A tyrosine flanked by a leucine and a phenylalanine marked the binding site on Cysteine-rich DPF motif domain-containing protein 1 from Caenorhabditis, the target of a 71-residue minibinder. Every structure and binding outcome described here was computed rather than measured.

Target sequence: MSDQTTSTSSEIEKPTEDPVTNEEQMIDPFIDFECHVCQMKERTLFGELKVIDGSYDSPVYFMRDPFKPPSRDRVKKPCLDDFLVLGSPCSACSQPVCMSDACSLYFGATFCAPCVSRERRRFPPQLIRGIITKYEAKQASQ

Starting binder: MRFTKPRIHQLRHLLYIMYFKFYMRGMYRNMEKILRLLDLLERVEATGDEADKEEFRKGFEKQREEVKKIQ

Folding the sequences together gives this model.
């Protein structure tokens, strides 16, 4: 019965080496996301999200789903359900926008509510009715 | 699937993606089913009704399968 407890000798915490240190110094991979429509804020990753059961065609603001514990199965590949996609840049104005139905929609690309409202003729009317209604109601109350 | 608020936003976005794929193929019956799923998801968000959640799960998965067929 081989029982490997000799690992205690390396206790000291002596960092093994510089490559790890360089990675730590170069990377805080999280950024400050703010939806330009509703001002929702979150610390997110930004980049391509490709997983076994789907991908986004363009970079998104995303995070691991905080309501789903990490899998301990090291052979399990990440899937879309492991992440929350919180937003993306608007394809018309480039400003960050969240996935709320009041703030953005997808039609070939992601568009924020102001851009959908301005260019409403380019979208199927039945698809955009909700976001337009919410956006125009907000504008009228100003 | 869980119907947390951030997940509901993501599911809605995925429904828009499927709508667009059907739109590009002129698959109007499937587009109408997506619009009904969007309405159902709004009802799920507002009420949390368990029967509506189950109806949504079934319809959502069926449309995901349909999208895969259009290559």
């Amino acid at each position: 019965m081989s029982d490997q407890t000799t690992s205690t000798s390396s206790e000291i915490e002596k960092p093994t080496e510089d490559p790890v240190t360089n990675e730590e110094q170069m990377i805080d991979p999280f950024i400050d996301f703010e939806c330009h429509v509703c001002q929702m804020k979150e610390r997110t990753l930004f980049g391509e999200l490709k997983v076994i059961d789907g991908s986004y065609d363009s970079p998104v603001y995303f995070m691991r789903d905080p309501f789903k514990p990490p899998s301990r199965d090291r052979v399990k590949k990440p899937c879309l359900d492991d992440f929350l996609v919180l937003g993306s840049p608007c394809s018309a104005c480039s400003q960050p926008v969240c996935m709320s139905d009041a703030c953005s929609l997808y039609f070939g690309a992601t568009f924020c509510a102001p851009c959908v409202s301005r260019e409403r003729r380019r979208f199927p009317p039945q698809l955009i009715r909700g976001i337009i209604t919410k956006y125009e109601a907000k504008q009228a109350s100003q | 699937m869980r119907f947390t608020k951030p997940r509901i936003h993501q599911l809605r976005h995925l429904l828009y993606i499927m709508y667009f794929k059907f739109y590009m193929r002129g698959m109007y019956r499937n587009m109408e089913k997506i619009l009904r799923l969007l309405d159902l998801l709004e009802r799920v968000e507002a009420t949390g009704d368990e029967a509506d959640k189950e109806e949504f799960r079934k319809g959502f998965e069926k449309q995901r399968e349909e999208v895969k067929k259009i290559q």

In the starting model, the binder's first helix lay across that tyrosine, target Y106, and its neighbours L105 and F107. The start of the helix reached target L84, while the second helix met target Q126 and L127. Each mutant carried swaps in the binder and was compared with the parent sequence, the best design up to that point.

## Mutant 1: position 42

Once E to V at position 42 was introduced, the predicted interaction stayed about the same. The glutamate, in the second helix, had sat near the like charge of target D101, whereas valine made no lasting contact. Removing this possible repulsion brought no evident benefit, and the starting design remained the parent sequence.

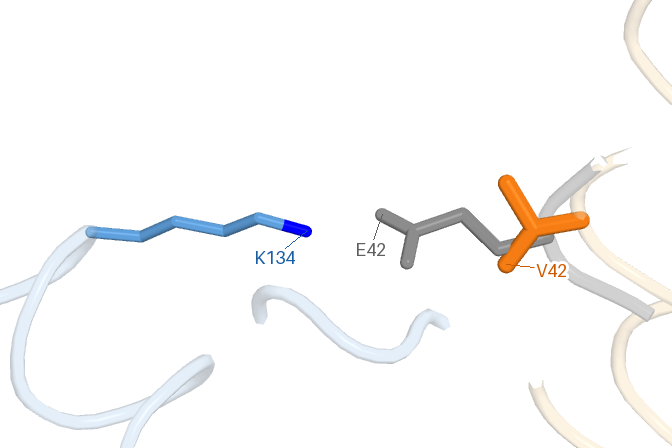
E to V at position 42, with the old side chain in gray, the new one in orange and target K134 in blue. These views use one predicted model apiece and draw its polar contacts as dashes; the discussion ignores those that don't recur across predictions.

## Mutant 2: position 6

With P to L at position 6, predicted binding was essentially unaffected. Proline, early in the first helix, had rested against target L84. Leucine also reached target L86, but binder Y19 lost its hydrogen bond to target Q126.

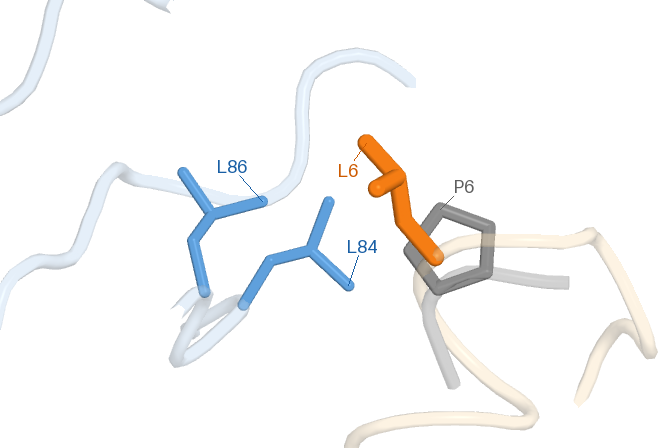
P to L at position 6, beside target L84 and L86.

## Mutant 3: positions 13 and 19

The effect of H to V at position 13 with Y to T at position 19 was a large fall in modelled engagement. In the first helix, histidine had touched target Y56, M99 and Y106, and tyrosine had covered target F107, P124 and L127 while hydrogen bonding to Q126. The mutant could not be placed reliably on the target. Two smaller side chains probably left too little contact, though their effects were not separated here.

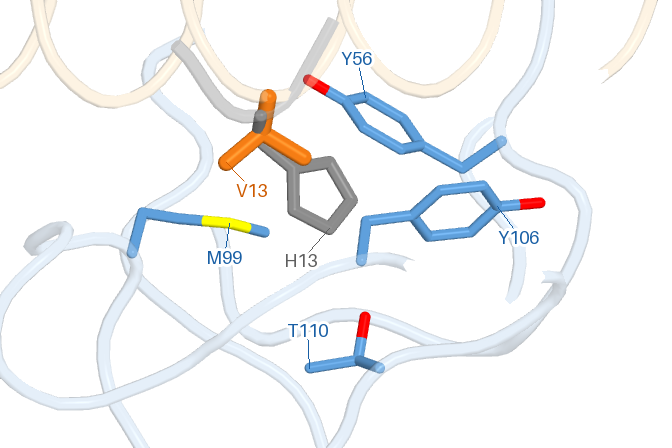
H to V at position 13, among target Y56, M99, Y106 and T110.

## Mutant 4: position 6

For P to V at position 6, the predicted binding outlook was neutral. Like leucine, valine kept the contact with target L84 and added L86, and binder E42 gained a salt bridge to target K134. Extra hydrophobic reach here seemed to count for little.

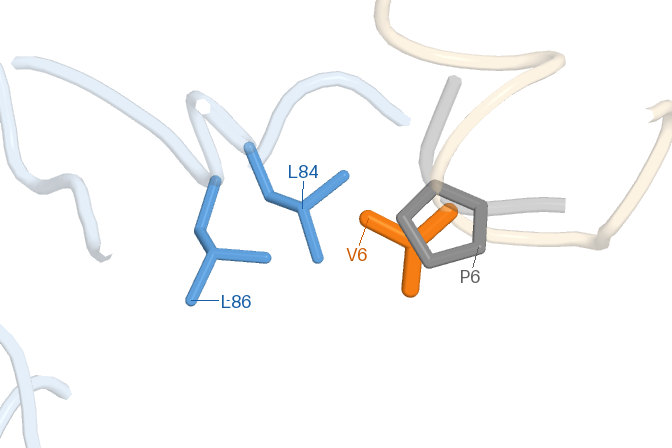
P to V at position 6, beside target L84 and L86.

## Mutant 5: position 2

After R to E at position 2, the computed interaction persisted much as before. Arginine, in the opening loop, had only grazed target F67, and glutamate found no steady partner. Binder Y23 also lost touch with target P124. Tolerance of a charge reversal suggested that position 2 was peripheral.

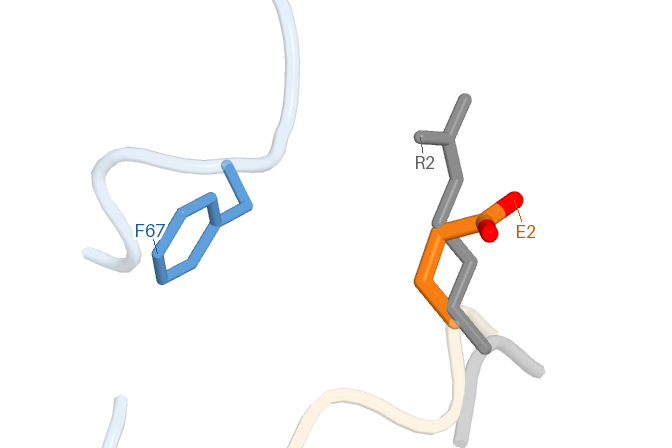
R to E at position 2, near target F67.

## Mutant 6: position 35

With L to K at position 35, predicted binding suffered badly. Leucine had reached from the second helix to target Q126 and L127, and with lysine no dependable bound arrangement emerged. A charge was probably hard to accommodate beside the target's leucine, or it may have disturbed the binder's own helix packing.

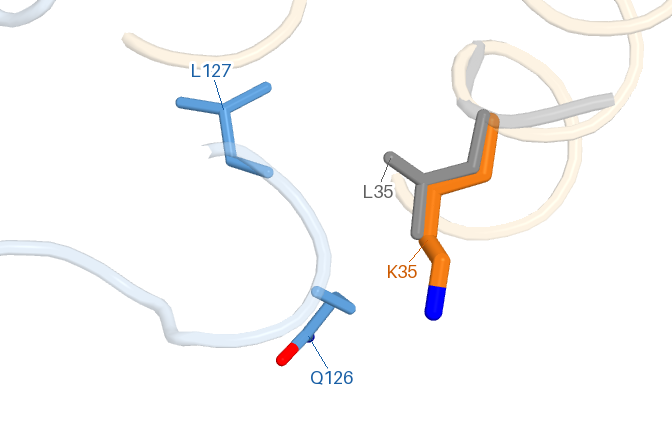
L to K at position 35, overlaid on the parent sequence's pose beside target Q126 and L127.

## Mutant 7: positions 19 and 20

Y to K at position 19 with F to M at position 20 sharply reduced modelled engagement. Both original rings had lain against target F107, with the tyrosine extending to target P124 and L127 and the phenylalanine to Y106 and G108. The mutant's placement was uncertain. Flexible chains, one of them charged, were apparently poor substitutes for the aromatic pair, but neither swap could be blamed alone.

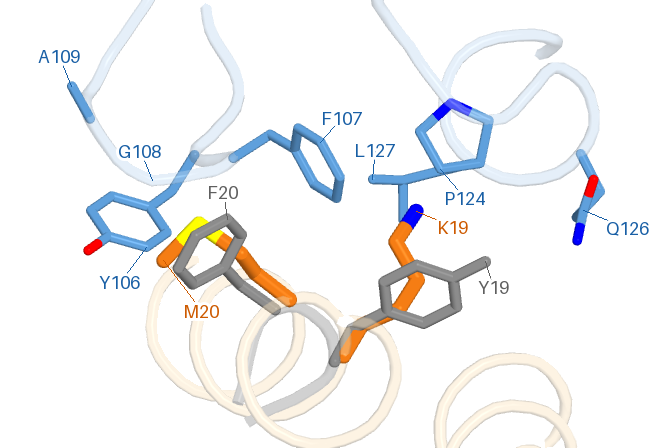
Y to K at position 19 and F to M at position 20, overlaid on the parent sequence's pose near target Y106, F107, P124 and L127.

## Mutant 8: position 13

The predicted outlook for H to R at position 13 was negative. Arginine stayed against target M99 and Y106, traded Y56 for L105, and hydrogen bonded to the S104 side chain and the backbones of M99 and S104. Elsewhere, binder Y19 lost its bond to target Q126. The new bonds may not have repaid the cost of confining a long, charged side chain.

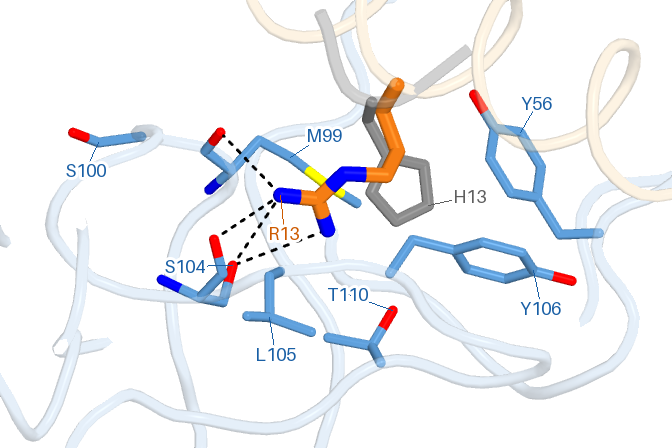
H to R at position 13, among target Y56, M99, S104, L105 and Y106.

## Mutant 9: position 64

Once R to M at position 64 was made, the predicted interaction was little altered. Arginine, in the third helix, had brushed target D53, and methionine lightly touched both D53 and L80. Binder Y23 slipped away from target P124, again without evident cost.

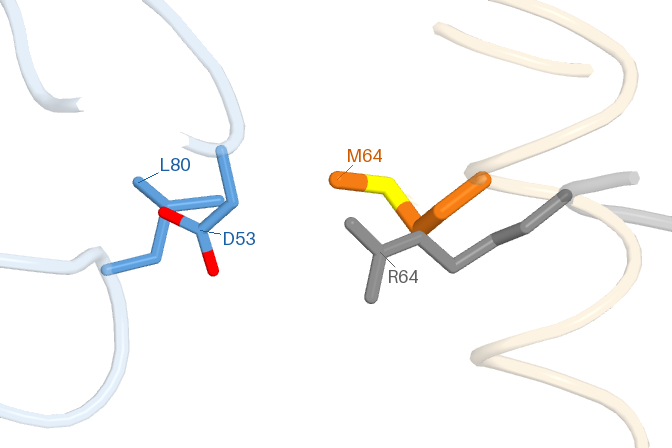
R to M at position 64, near target D53 and L80.

## Mutant 10: position 58

As for K to E at position 58, computed binding was about the same. Neither side chain made steady contact with the target from this third-helix position, which fitted the tolerance of either charge. Binder H13 lost its contact with target Y56.

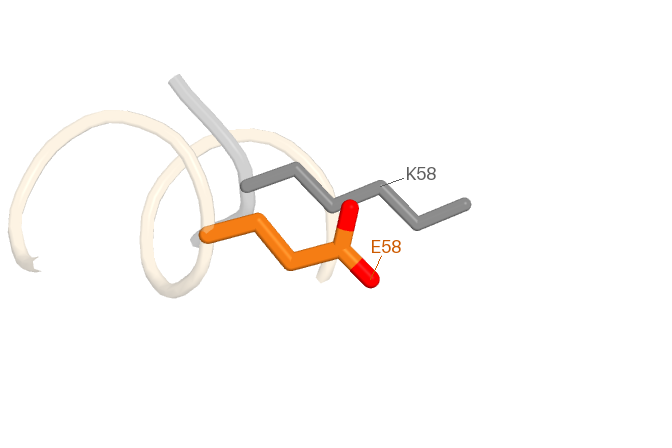
K to E at position 58, with no target residue close enough to be drawn.

## Mutant 11: position 64

R to F at position 64 left modelled engagement comparable to that of the parent sequence. A glancing contact with target D53 gave way to firmer packing against L80. Losses elsewhere may have offset this: binder R7 no longer lay against target D81, binder H13 left target Y56, and binder Y19 lost its hydrogen bond to target Q126.

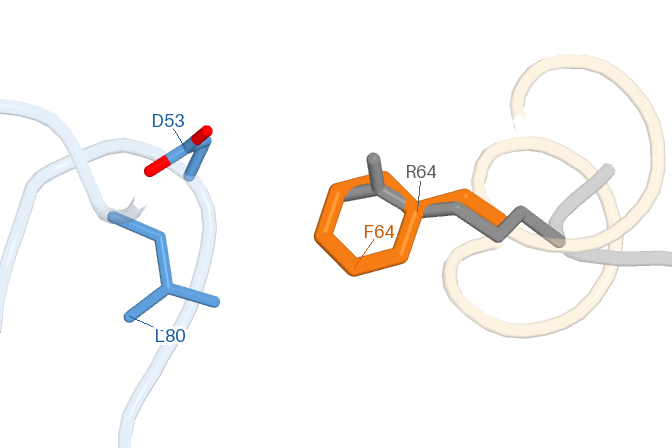
R to F at position 64, near target D53 and L80.

## Mutant 12: position 13

For H to V at position 13 alone, the predicted outlook was negative. Valine kept the contact with target M99 but lost Y56 and Y106, probably being too short to reach their rings. The decline was smaller than in mutant 3, implying that the swap at position 19 had added to the harm there.

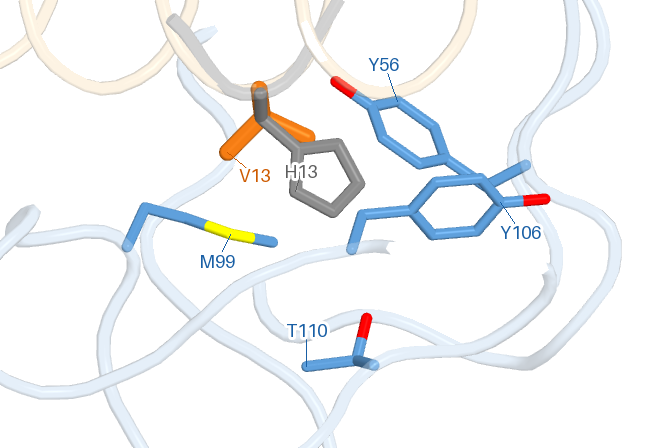
H to V at position 13, with target Y56, M99, Y106 and T110.

## Mutant 13: positions 17 and 42

Once I to L at position 17 and E to D at position 42 were introduced, the predicted interaction weakened. Isoleucine, in the first helix, had bridged target Y56 and Y106, but leucine met only Y106. Aspartate kept a negative charge near target D101. The altered branching at position 17 was a plausible cause, although it was never tested alone.

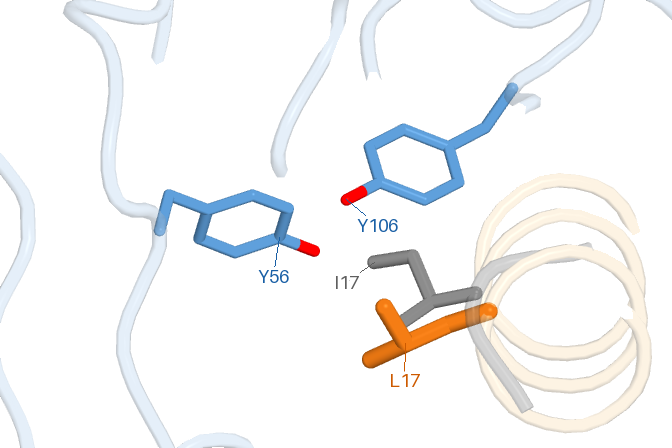
I to L at position 17, beside target Y56 and Y106.

## Mutant 14: positions 2 and 20

With R to H at position 2 and F to Y at position 20, predicted binding improved, and this mutant became the parent sequence. Histidine grazed target F67 as arginine had, and tyrosine covered target Y106, F107 and G108 as phenylalanine had. Binder Y23 and L35 lost contact with target P124 and Q126, respectively. The contacts did not explain the gain, and neither swap could take sole credit.

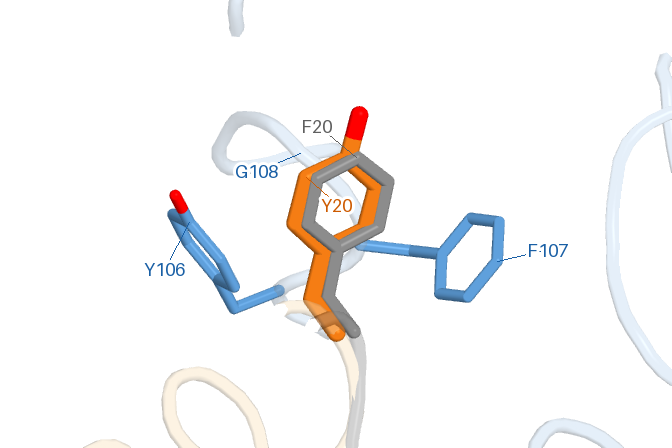
F to Y at position 20, against target Y106, F107 and G108.

## Mutant 15: position 10

Q to N at position 10 improved modelled engagement and was carried forward. Both amides lay against target L84 and V85, but the shorter asparagine hydrogen bonded to the backbone of V85 instead of F83. This may have seated the first helix better along the strand. Binder Y23 and L35 regained target P124 and Q126, while binder H13 lost a hydrogen bond to target T110.

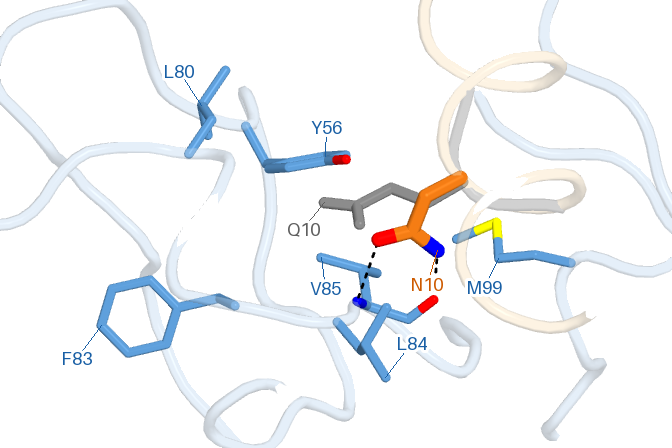
Q to N at position 10, with target residues including F83, L84 and V85.

## Mutant 16: position 20

The predicted outlook for Y to L at position 20 was negative. Tyrosine had spanned target Y106, F107 and G108, whereas leucine touched only F107, suggesting that this surface suited a broad, flat ring. Binder T4 and R7 also lost contacts, and new polar interactions from binder R12 and E42 evidently did not compensate. Tyrosine was retained.

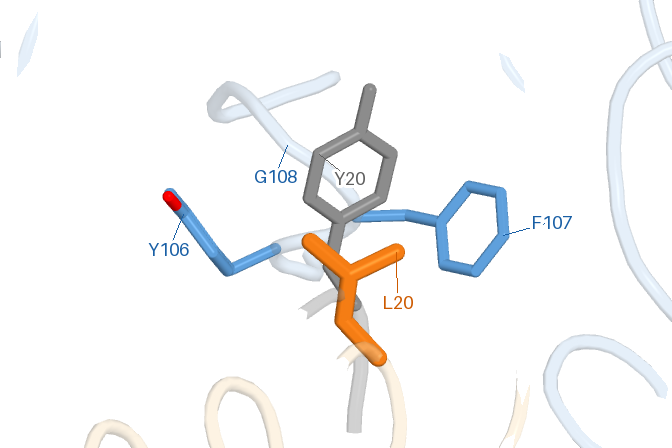
Y to L at position 20, against target Y106, F107 and G108.

## Mutant 17: position 16

Once Y to Q at position 16 was introduced, the predicted interaction strengthened, and the swap joined the parent sequence. This first-helix tyrosine had touched target L105, Y106 and L127. Glutamine gave up L127 but added a hydrogen bond to the backbone of Y106, while binder Y23 lost target P124. An amide paired with the strand's backbone was apparently worth more here than aromatic bulk.

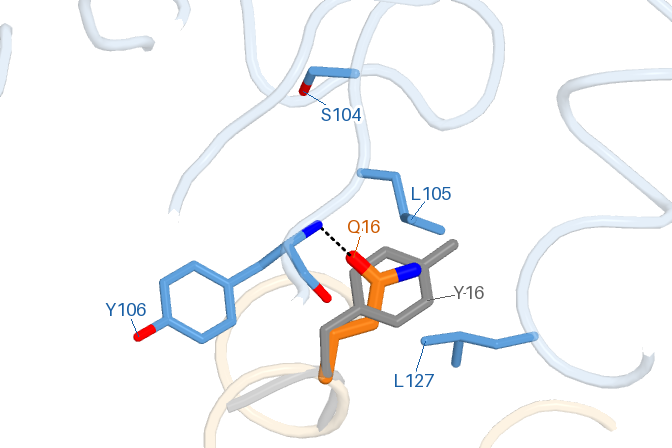
Y to Q at position 16, among target S104, L105, Y106 and L127.

## Mutant 18: positions 12 and 13

With R to K at position 12 and H to K at position 13, predicted binding was essentially unaffected, and neither swap was kept. Binder K12 added a salt bridge to the contact arginine had made with target D101. Binder K13 kept target M99, exchanged Y106 and T110 for S104 and L105, and formed hydrogen bonds like those of arginine in mutant 8. The milder outcome could have reflected lysine itself, the neighbouring salt bridge or the changed parent sequence.

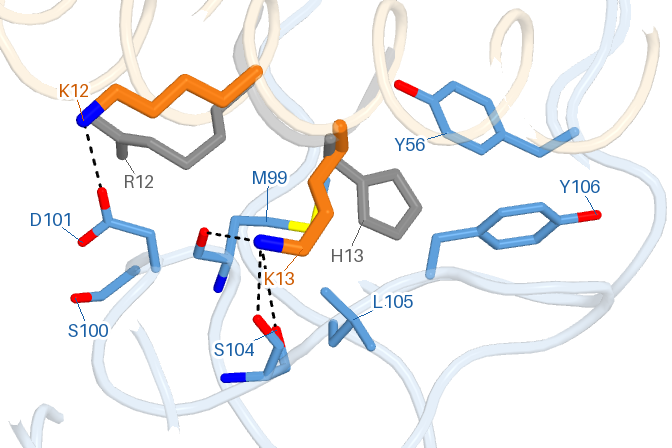
R to K at position 12 and H to K at position 13, near target M99, D101, S104, L105 and Y106.

## Mutant 19: position 20

Y to L at position 20, now alongside binder Q16, greatly reduced modelled engagement. Leucine again held target F107 while losing Y106 and G108. Binder I17 also lost target Y56, although binder Y23 regained target P124. The ring at position 20 may have mattered more once the ring one helical turn away, at position 16, was gone.

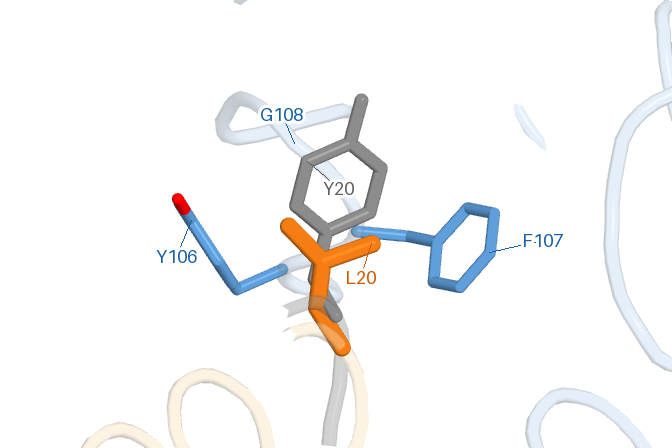
Y to L at position 20, with target Y106, F107 and G108.

## The final design and the target's preferences

The best design was mutant 17, predicted to bind far better than the start, with a confidently modelled interface. It carried R to H at position 2, Q to N at position 10, Y to Q at position 16 and F to Y at position 20.

Final binder: MHFTKPRIHNLRHLLQIMYYKFYMRGMYRNMEKILRLLDLLERVEATGDEADKEEFRKGFEKQREEVKKIQ

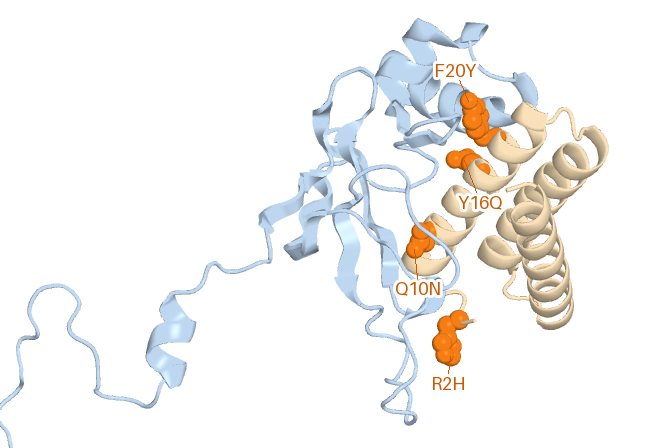
The final complex, with the target in pale blue, the binder in pale orange and the side chains that differ from the start as orange spheres.

The predictions favored an interface carried by the binder's first helix, with amides facing the target's strands: asparagine at position 10 for the backbone of target V85, and glutamine at position 16 for that of target Y106. Around target F107 they favored aromatic rings, most clearly at position 20 and, on the evidence of paired swaps, at position 19. Leucine suited position 35, histidine was unsurpassed at position 13, and isoleucine appeared the safer choice at position 17. Binder R7 formed a salt bridge with target D65 in both the starting and final models, but was never varied.

The predictions argued against leucine at position 20, lysine at position 35, and valine or arginine at position 13. Single swaps at positions 2, 6, 42, 58 and 64 made little difference, even when they added contacts. What the models favored was a side chain matched to its own patch of the target, with amides where backbone was within reach and flat rings over the surface around target F107.